Design review: an antibody Fv against a ribbon-helix-helix antitoxin

The target is the ribbon-helix-helix domain protein that forms the antitoxin component of a toxin-antitoxin system.

Target sequence: MITVQEVIEIRKINKILDKIEFCKKNTTKVEIKLFLMSIEQQFILKNSLTEKQMSALEGIYDAIMDYKDALWNDVGEAHLSTWG

Starting Fv, with heavy (HC) and light (LC) chains each numbered sequentially: VH: DVQLQESGPSLVKPSQTLSLTCSVTGDSVTRIKISWIRKFPGNRLEYMGYVRYSGSTYYNPSLKSRISITRDTSKNQYYLDLNSVTTEDTATYYCANGLLDYWGQGTLVTVSA VL: DIVLTQSPATLSVTPGNSVSLSCRASQSVFFYLHWYQQKSHESPRLLIKFANQLESGIPSRFSGSGSGTDFTLSINSVETEDFGMYFCQQTFALPRTFGGGTKLEIK

The predicted pose of the binder on its target:
Amino acid sequence: MITVQEVIEIRKINKILDKIEFCKKNTTKVEIKLFLMSIEQQFILKNSLTEKQMSALEGIYDAIMDYKDALWNDVGEAHLSTWG
Amino acid sequence: DVQLQESGPSLVKPSQTLSLTCSVTGDSVTRIKISWIRKFPGNRLEYMGYVRYSGSTYYNPSLKSRISITRDTSKNQYYLDLNSVTTEDTATYYCANGLLDYWGQGTLVTVSA
Amino acid sequence: DIVLTQSPATLSVTPGNSVSLSCRASQSVFFYLHWYQQKSHESPRLLIKFANQLESGIPSRFSGSGSGTDFTLSINSVETEDFGMYFCQQTFALPRTFGGGTKLEIK
Repeated sequence: MITVQEVIEIRKINKILDKIEFCKKNTTKVEIKLFLMSIEQQFILKNSLTEKQMSALEGIYDAIMDYKDALWNDVGEAHLSTWG
Repeated sequence: DVQLQESGPSLVKPSQTLSLTCSVTGDSVTRIKISWIRKFPGNRLEYMGYVRYSGSTYYNPSLKSRISITRDTSKNQYYLDLNSVTTEDTATYYCANGLLDYWGQGTLVTVSA
Repeated sequence: DIVLTQSPATLSVTPGNSVSLSCRASQSVFFYLHWYQQKSHESPRLLIKFANQLESGIPSRFSGSGSGTDFTLSINSVETEDFGMYFCQQTFALPRTFGGGTKLEIK
């Protein structure tokens, strides 16, 4: 029988893995993809990331979201003046 | 294009809440990501946090939950609240878009008794 | 937090000469390094994004290079309008951080 604490831990693990996978799919830079693969392997093996690795994962995610936000504004609102 | 302008009080007393408004005008942009940045005396810049067009927020941990960034999308206004200020919060406060290619003019806020 | 160290703190130059400004990161930020100019009583202006991409409307005498931990902003043939503060910023890791700045002043 899975305890409540075990469900909480499984959810934390899945959130981190999902974020890594999202970032791997959405980065065009091979160096960043290799970094993400490296921290993914560490997370699978050790069930943890260092504070620096976690900060980097969040920053990479944030940068991808900035780019997606910019594309949304360009396409949906005042796109004609900003594509170049 | 997009124009940003900060407004709010220029003098705030210690322990009070600093409240600023970023007004966004220009081309038919209804919502954007807005970041808040401040520049201390001595030219140090600090990235305070943001609100995305989705409404999700990020706050720099250095501000320890003293910060709140909110918005009123019907007015294209974005708000910064910084609680429990001290003299060390004296700075010029800027709002900027998500790519930081559009900045407001900045507003100096002095925290003094 | 990733610390960005800019050097020199102040750089004196005669207009027409070329200069290079340094930004060093405490850990790799890959290409997530951006450069801003701020003149007195003005807001920062984005010059270079992602280490080496010149922002639209910025004169071509500005260029950026580097990756990882060591980055350089170069100004070829400095003009009088170029004097002011220059800041680097990283967006690789949260919190996003800025360097301490380099003041470019007339010699």

All structures and binding outcomes here are computed predictions, not measurements.

When introduced into this binder, HC Arg52Val/HC Tyr53Val/LC Leu94Asn is predicted to impair binding. The substitutions remove a charge and an aromatic ring from CDR-H2 and make a CDR-L3 position polar. Neither this mutant nor the starting design, which remains the baseline, docks convincingly, so contacts cannot explain the drop.

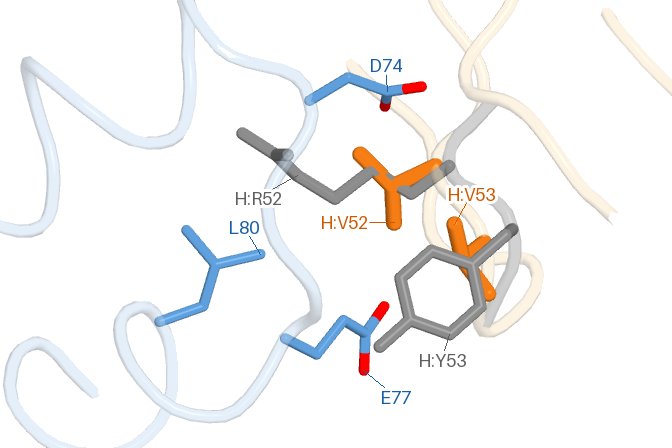
HC Arg52Val/HC Tyr53Val near target Asp74, Glu77 and Leu80, with the old binder laid onto the new pose, old side chains in gray, new ones in orange and target residues in blue. In every panel, a dashed line is a polar contact in that particular model; some don't hold up in repeat predictions, and the text doesn't count them.

Here is the call for HC Tyr50Asn: predicted binding is down. A small amide replaces an aromatic ring in CDR-H2, but the placement is too uncertain to show why that matters.

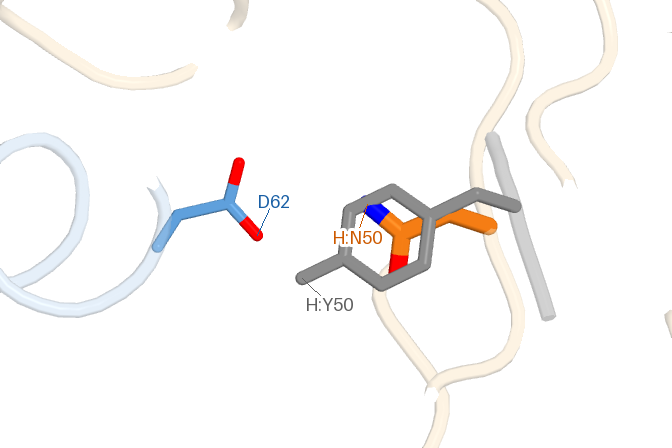
HC Tyr50Asn with target Asp62.

The modelled grip of the LC Phe92Tyr mutant loosens. It adds only a hydroxyl to a CDR-L3 ring, and again no reliable pose emerges.

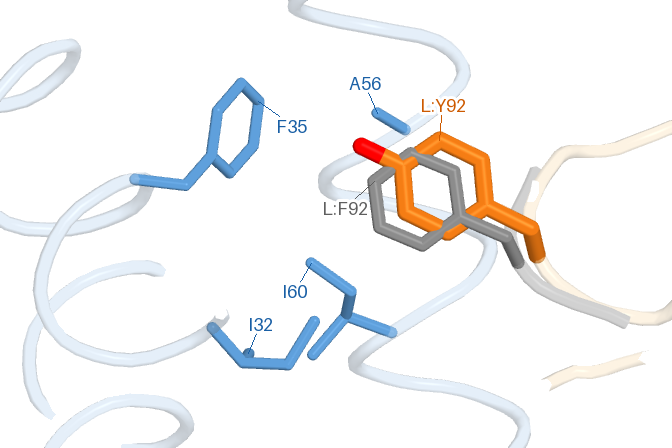
LC Phe92Tyr with target Ile32, Phe35, Ala56 and Ile60.

For HC Lys33His, predicted affinity falls relative to the baseline. Histidine is shorter than this CDR-H1 lysine and mostly neutral. The lost charge could matter against an acidic surface, though the docking remains unresolved.

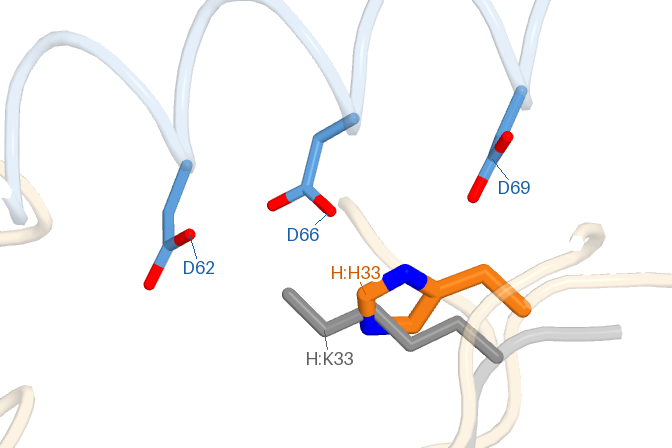
HC Lys33His with target Asp62, Asp66 and Asp69.

Introducing LC Phe92His is expected to weaken binding. The CDR-L3 ring becomes smaller and more polar, with no trustworthy contacts to interpret.

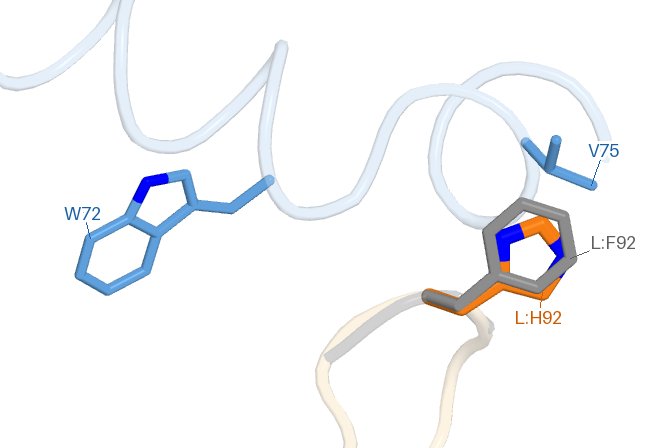
LC Phe92His near target Trp72 and Val75, with the old binder laid onto the new pose.

For LC Phe30Gly, the computed call is that binding goes down. Glycine strips a hydrophobic side chain from CDR-L1 and frees the backbone, but the unsettled pose cannot say whether either is responsible.

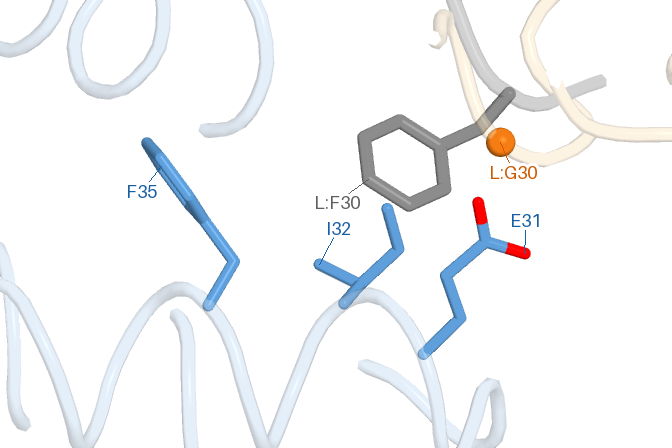
LC Phe30Gly with target Glu31, Ile32 and Phe35.

The LC Phe30Arg mutant's predicted grip loosens. A long, charged side chain at the same position also leaves the binding mode undefined. The baseline is still the starting design.

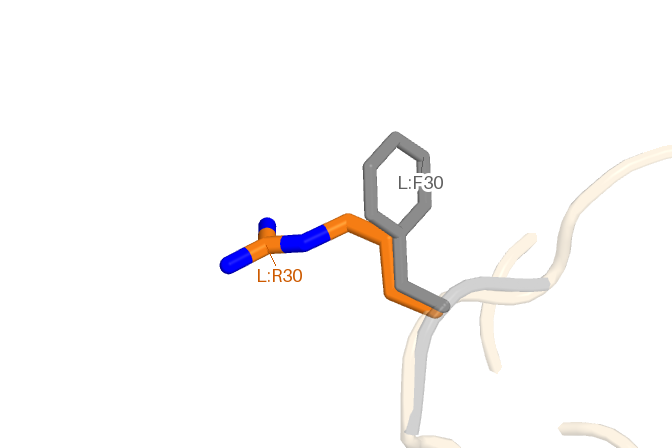
LC Phe30Arg, with the old binder laid onto the new pose and no target residue close enough to draw.

With LC Leu94Arg, predicted affinity rises. The Fv now adopts a credible pose, in which this CDR-L3 arginine packs against target Glu58 and forms salt bridges with Glu58 and Asp62. Its backbone also hydrogen-bonds to the backbone of target Ser55. The two acids sit about a helical turn apart, suiting a long cationic side chain that probably anchors the loop as leucine could not. This mutant becomes the baseline.

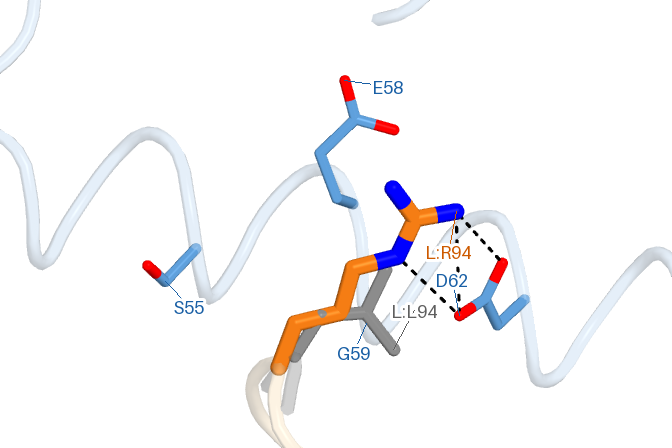
LC Leu94Arg with target Ser55, Glu58, Gly59 and Asp62.

When introduced together, HC Thr30Asn/HC Tyr53Asn/LC Phe30Leu is predicted to impair binding severely. In the baseline, HC Thr30 in CDR-H1 has no consistent contact, HC Tyr53 rests against target Trp72, and LC Phe30 lies on target Glu31, Ile32 and Phe35. The mutant loses its defined pose. Removing aromatic packing from both chains is a plausible cause, but no single substitution can be blamed, and none is kept.

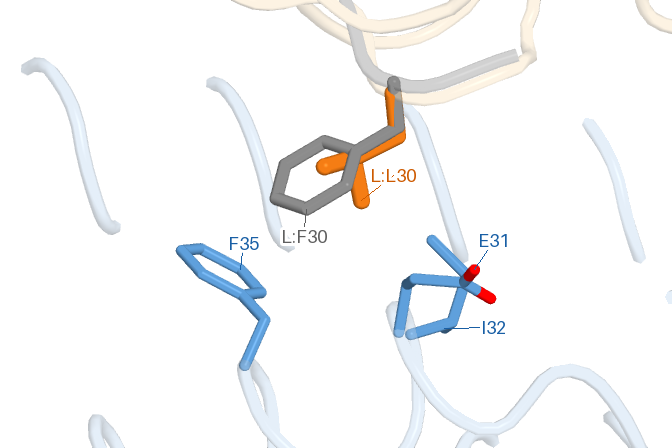
LC Phe30Leu with target Glu31, Ile32 and Phe35.

The call for LC Thr91Ile is that predicted binding is sharply up. The CDR-L3 threonine only grazes target Gly59, while isoleucine brushes both Gly59 and Ala63. These small residues leave a nonpolar stretch of helix that may suit a hydrocarbon better than a hydroxyl. Such light contact does not fully explain so large a gain. The substitution joins LC Arg94 in the baseline.

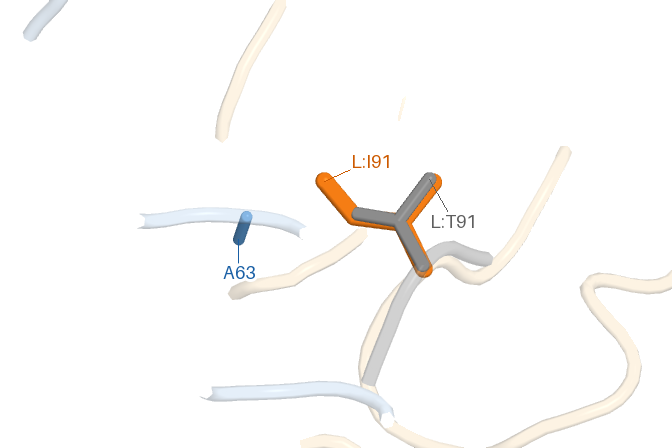
LC Thr91Ile with target Ala63.

The modelled grip of HC Tyr50Phe neither tightens nor loosens appreciably. The tyrosine packs against target Asp62 and hydrogen-bonds to it, whereas phenylalanine keeps only the packing. That bond appears dispensable, and the baseline retains tyrosine.

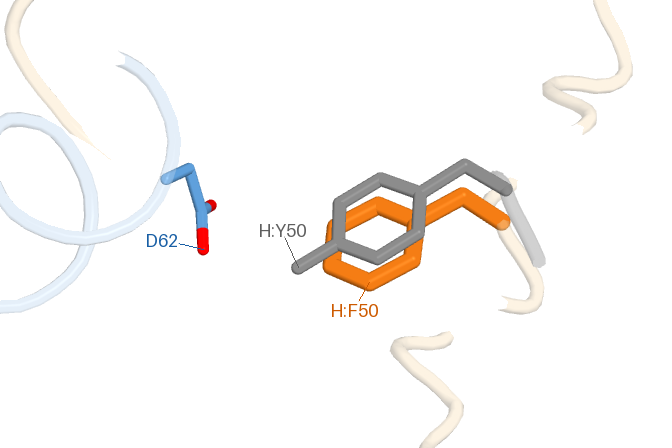
HC Tyr50Phe with target Asp62.

For LC Phe30Trp, predicted affinity falls. Tryptophan still meets target Glu31 and Ile32 but loses the contact phenylalanine makes with Phe35. The larger ring may fit this patch poorly, and it is not adopted.

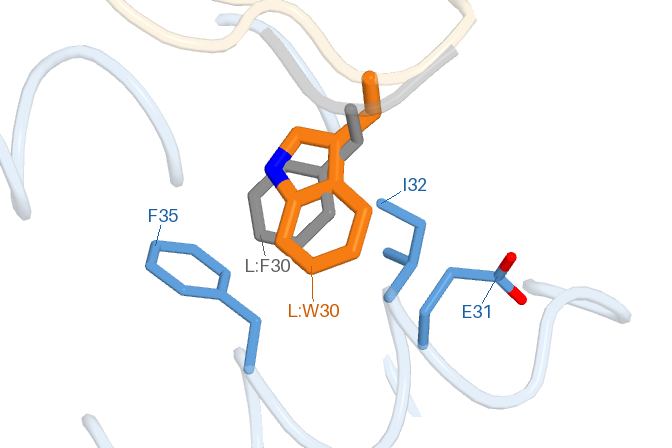
LC Phe30Trp with target Glu31, Ile32 and Phe35.

Introducing HC Thr30Arg/LC Phe30Ile/LC Phe31Asp is predicted to improve binding. In the current baseline HC Thr30 hydrogen-bonds to target Asn73, which arginine only skims. LC Ile30 keeps target Glu31 and Ile32 but gives up Phe35, so losing that contact need not be decisive. In CDR-L1, LC Phe31 lies against target Lys29, Glu31 and Ile32; aspartate retains only Lys29, but adds a salt bridge to it.

Nearby, LC Tyr32 gains packing with target Lys29 and Ile60, and LC Phe50 in CDR-L2 also reaches Lys29. Better pairing around this loop lysine is a reasonable explanation, although the substitutions' separate effects are unknown. All three enter the baseline.

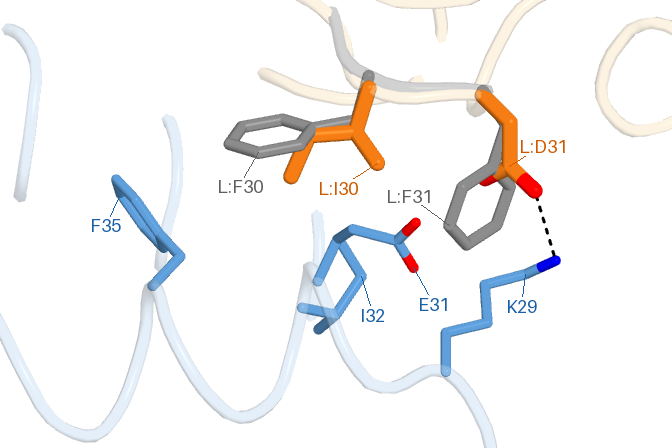
LC Phe30Ile/LC Phe31Asp with target Lys29, Glu31, Ile32 and Phe35.

On this baseline, the call for LC Phe92His is that predicted binding is steeply down. Phenylalanine nestles among target Ile32, Phe35, Ala56 and Ile60, and with histidine the pose is no longer dependable. This hydrophobic cluster appears to prefer a nonpolar ring, consistent with the earlier histidine and tyrosine results. Phenylalanine stays.

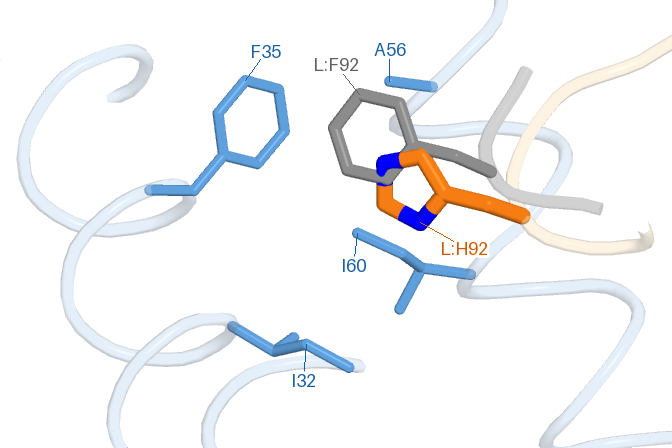
LC Phe92His with target Ile32, Phe35, Ala56 and Ile60.

The predicted grip of HC Tyr50Asp is essentially unchanged. Aspartate gives up both the hydrogen bond and the packing with target Asp62 and finds no lasting partner. The position seems tolerant in this established interface, although asparagine fared worse in the starting design, a difference the contacts do not explain. Tyrosine is retained.

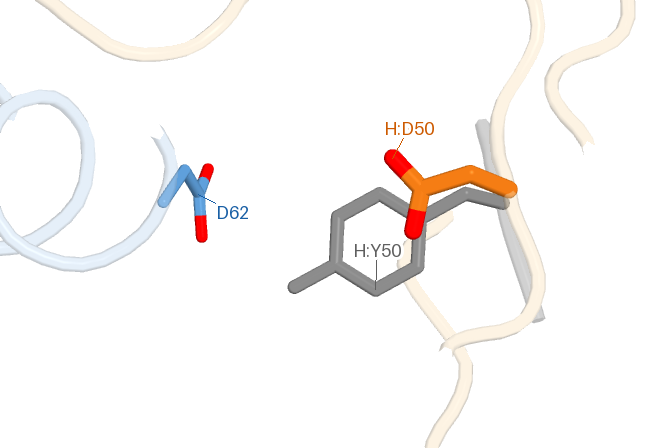
HC Tyr50Asp with target Asp62.

For HC Gly98Arg, predicted affinity stays about level with the baseline. The CDR-H3 glycine lightly touches target Asp66, while arginine packs against Ala70 instead. Meanwhile, HC Lys33 loses its packing with target Asp66, and HC Arg52 loses its salt bridge to Asp62. The gain and losses may cancel, and glycine stays.

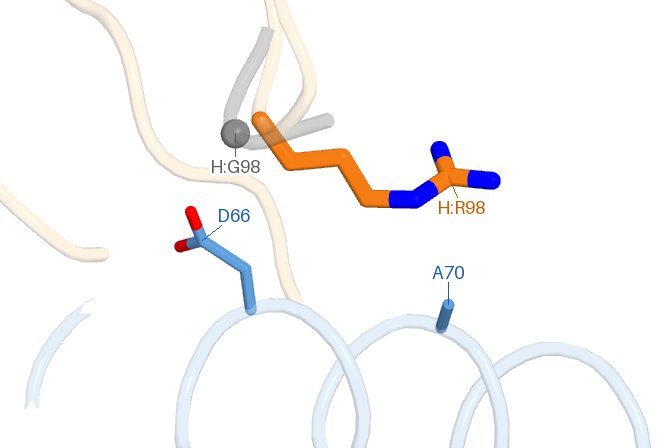
HC Gly98Arg with target Asp66 and Ala70.

The best design carries HC Thr30Arg/LC Phe30Ile/LC Phe31Asp/LC Thr91Ile/LC Leu94Arg. It has a confidently modelled interface and is predicted to bind far better than the starting Fv.

Final sequence: VH: DVQLQESGPSLVKPSQTLSLTCSVTGDSVRRIKISWIRKFPGNRLEYMGYVRYSGSTYYNPSLKSRISITRDTSKNQYYLDLNSVTTEDTATYYCANGLLDYWGQGTLVTVSA VL: DIVLTQSPATLSVTPGNSVSLSCRASQSVIDYLHWYQQKSHESPRLLIKFANQLESGIPSRFSGSGSGTDFTLSINSVETEDFGMYFCQQIFARPRTFGGGTKLEIK

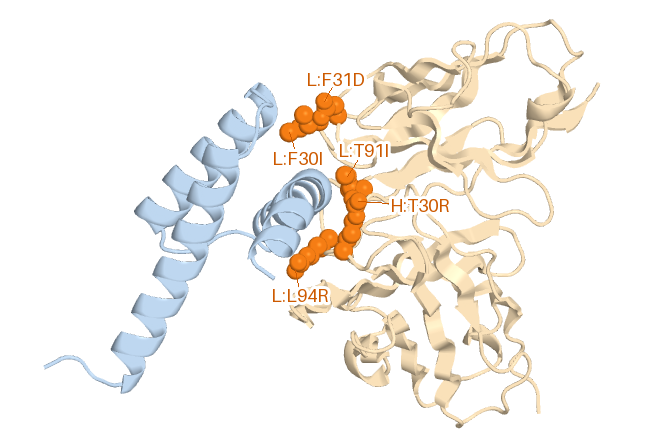
The final complex, with the target in pale blue, the binder in pale orange and side chains that differ from the start as orange spheres.

The predictions favor positive charge along the target's acidic helix. LC Arg94 pairs with target Glu58 and Asp62, HC Arg52 with Asp62, Asp66 and Asp69, and both HC Lys33 and LC Arg96 with Asp66. Only LC Arg94 is shown to help as a single gain of charge, and another arginine at HC 98 brings no net benefit. Target Lys29 appears to suit an acid at LC 31 flanked by LC Tyr32 and LC Phe50, though that evidence comes from a combined mutant.

The predictions also favor nonpolar side chains in CDR-L3: phenylalanine at LC 92 against target Ile32, Phe35, Ala56 and Ile60, and isoleucine at LC 91 over Gly59 and Ala63. LC 30 accommodates phenylalanine or, in combination, isoleucine beside target Ile32. Further along, HC Leu99 packs on target Asp66 and Ala70, and HC Arg31 meets Trp72 and Asn73, but neither is varied here. HC 50 offers some latitude once the pose is established. The predictions argue against more polar rings at LC 92, histidine at HC 33, glycine, arginine or tryptophan at LC 30, and removing the aromatics at HC 53 and LC 30 together.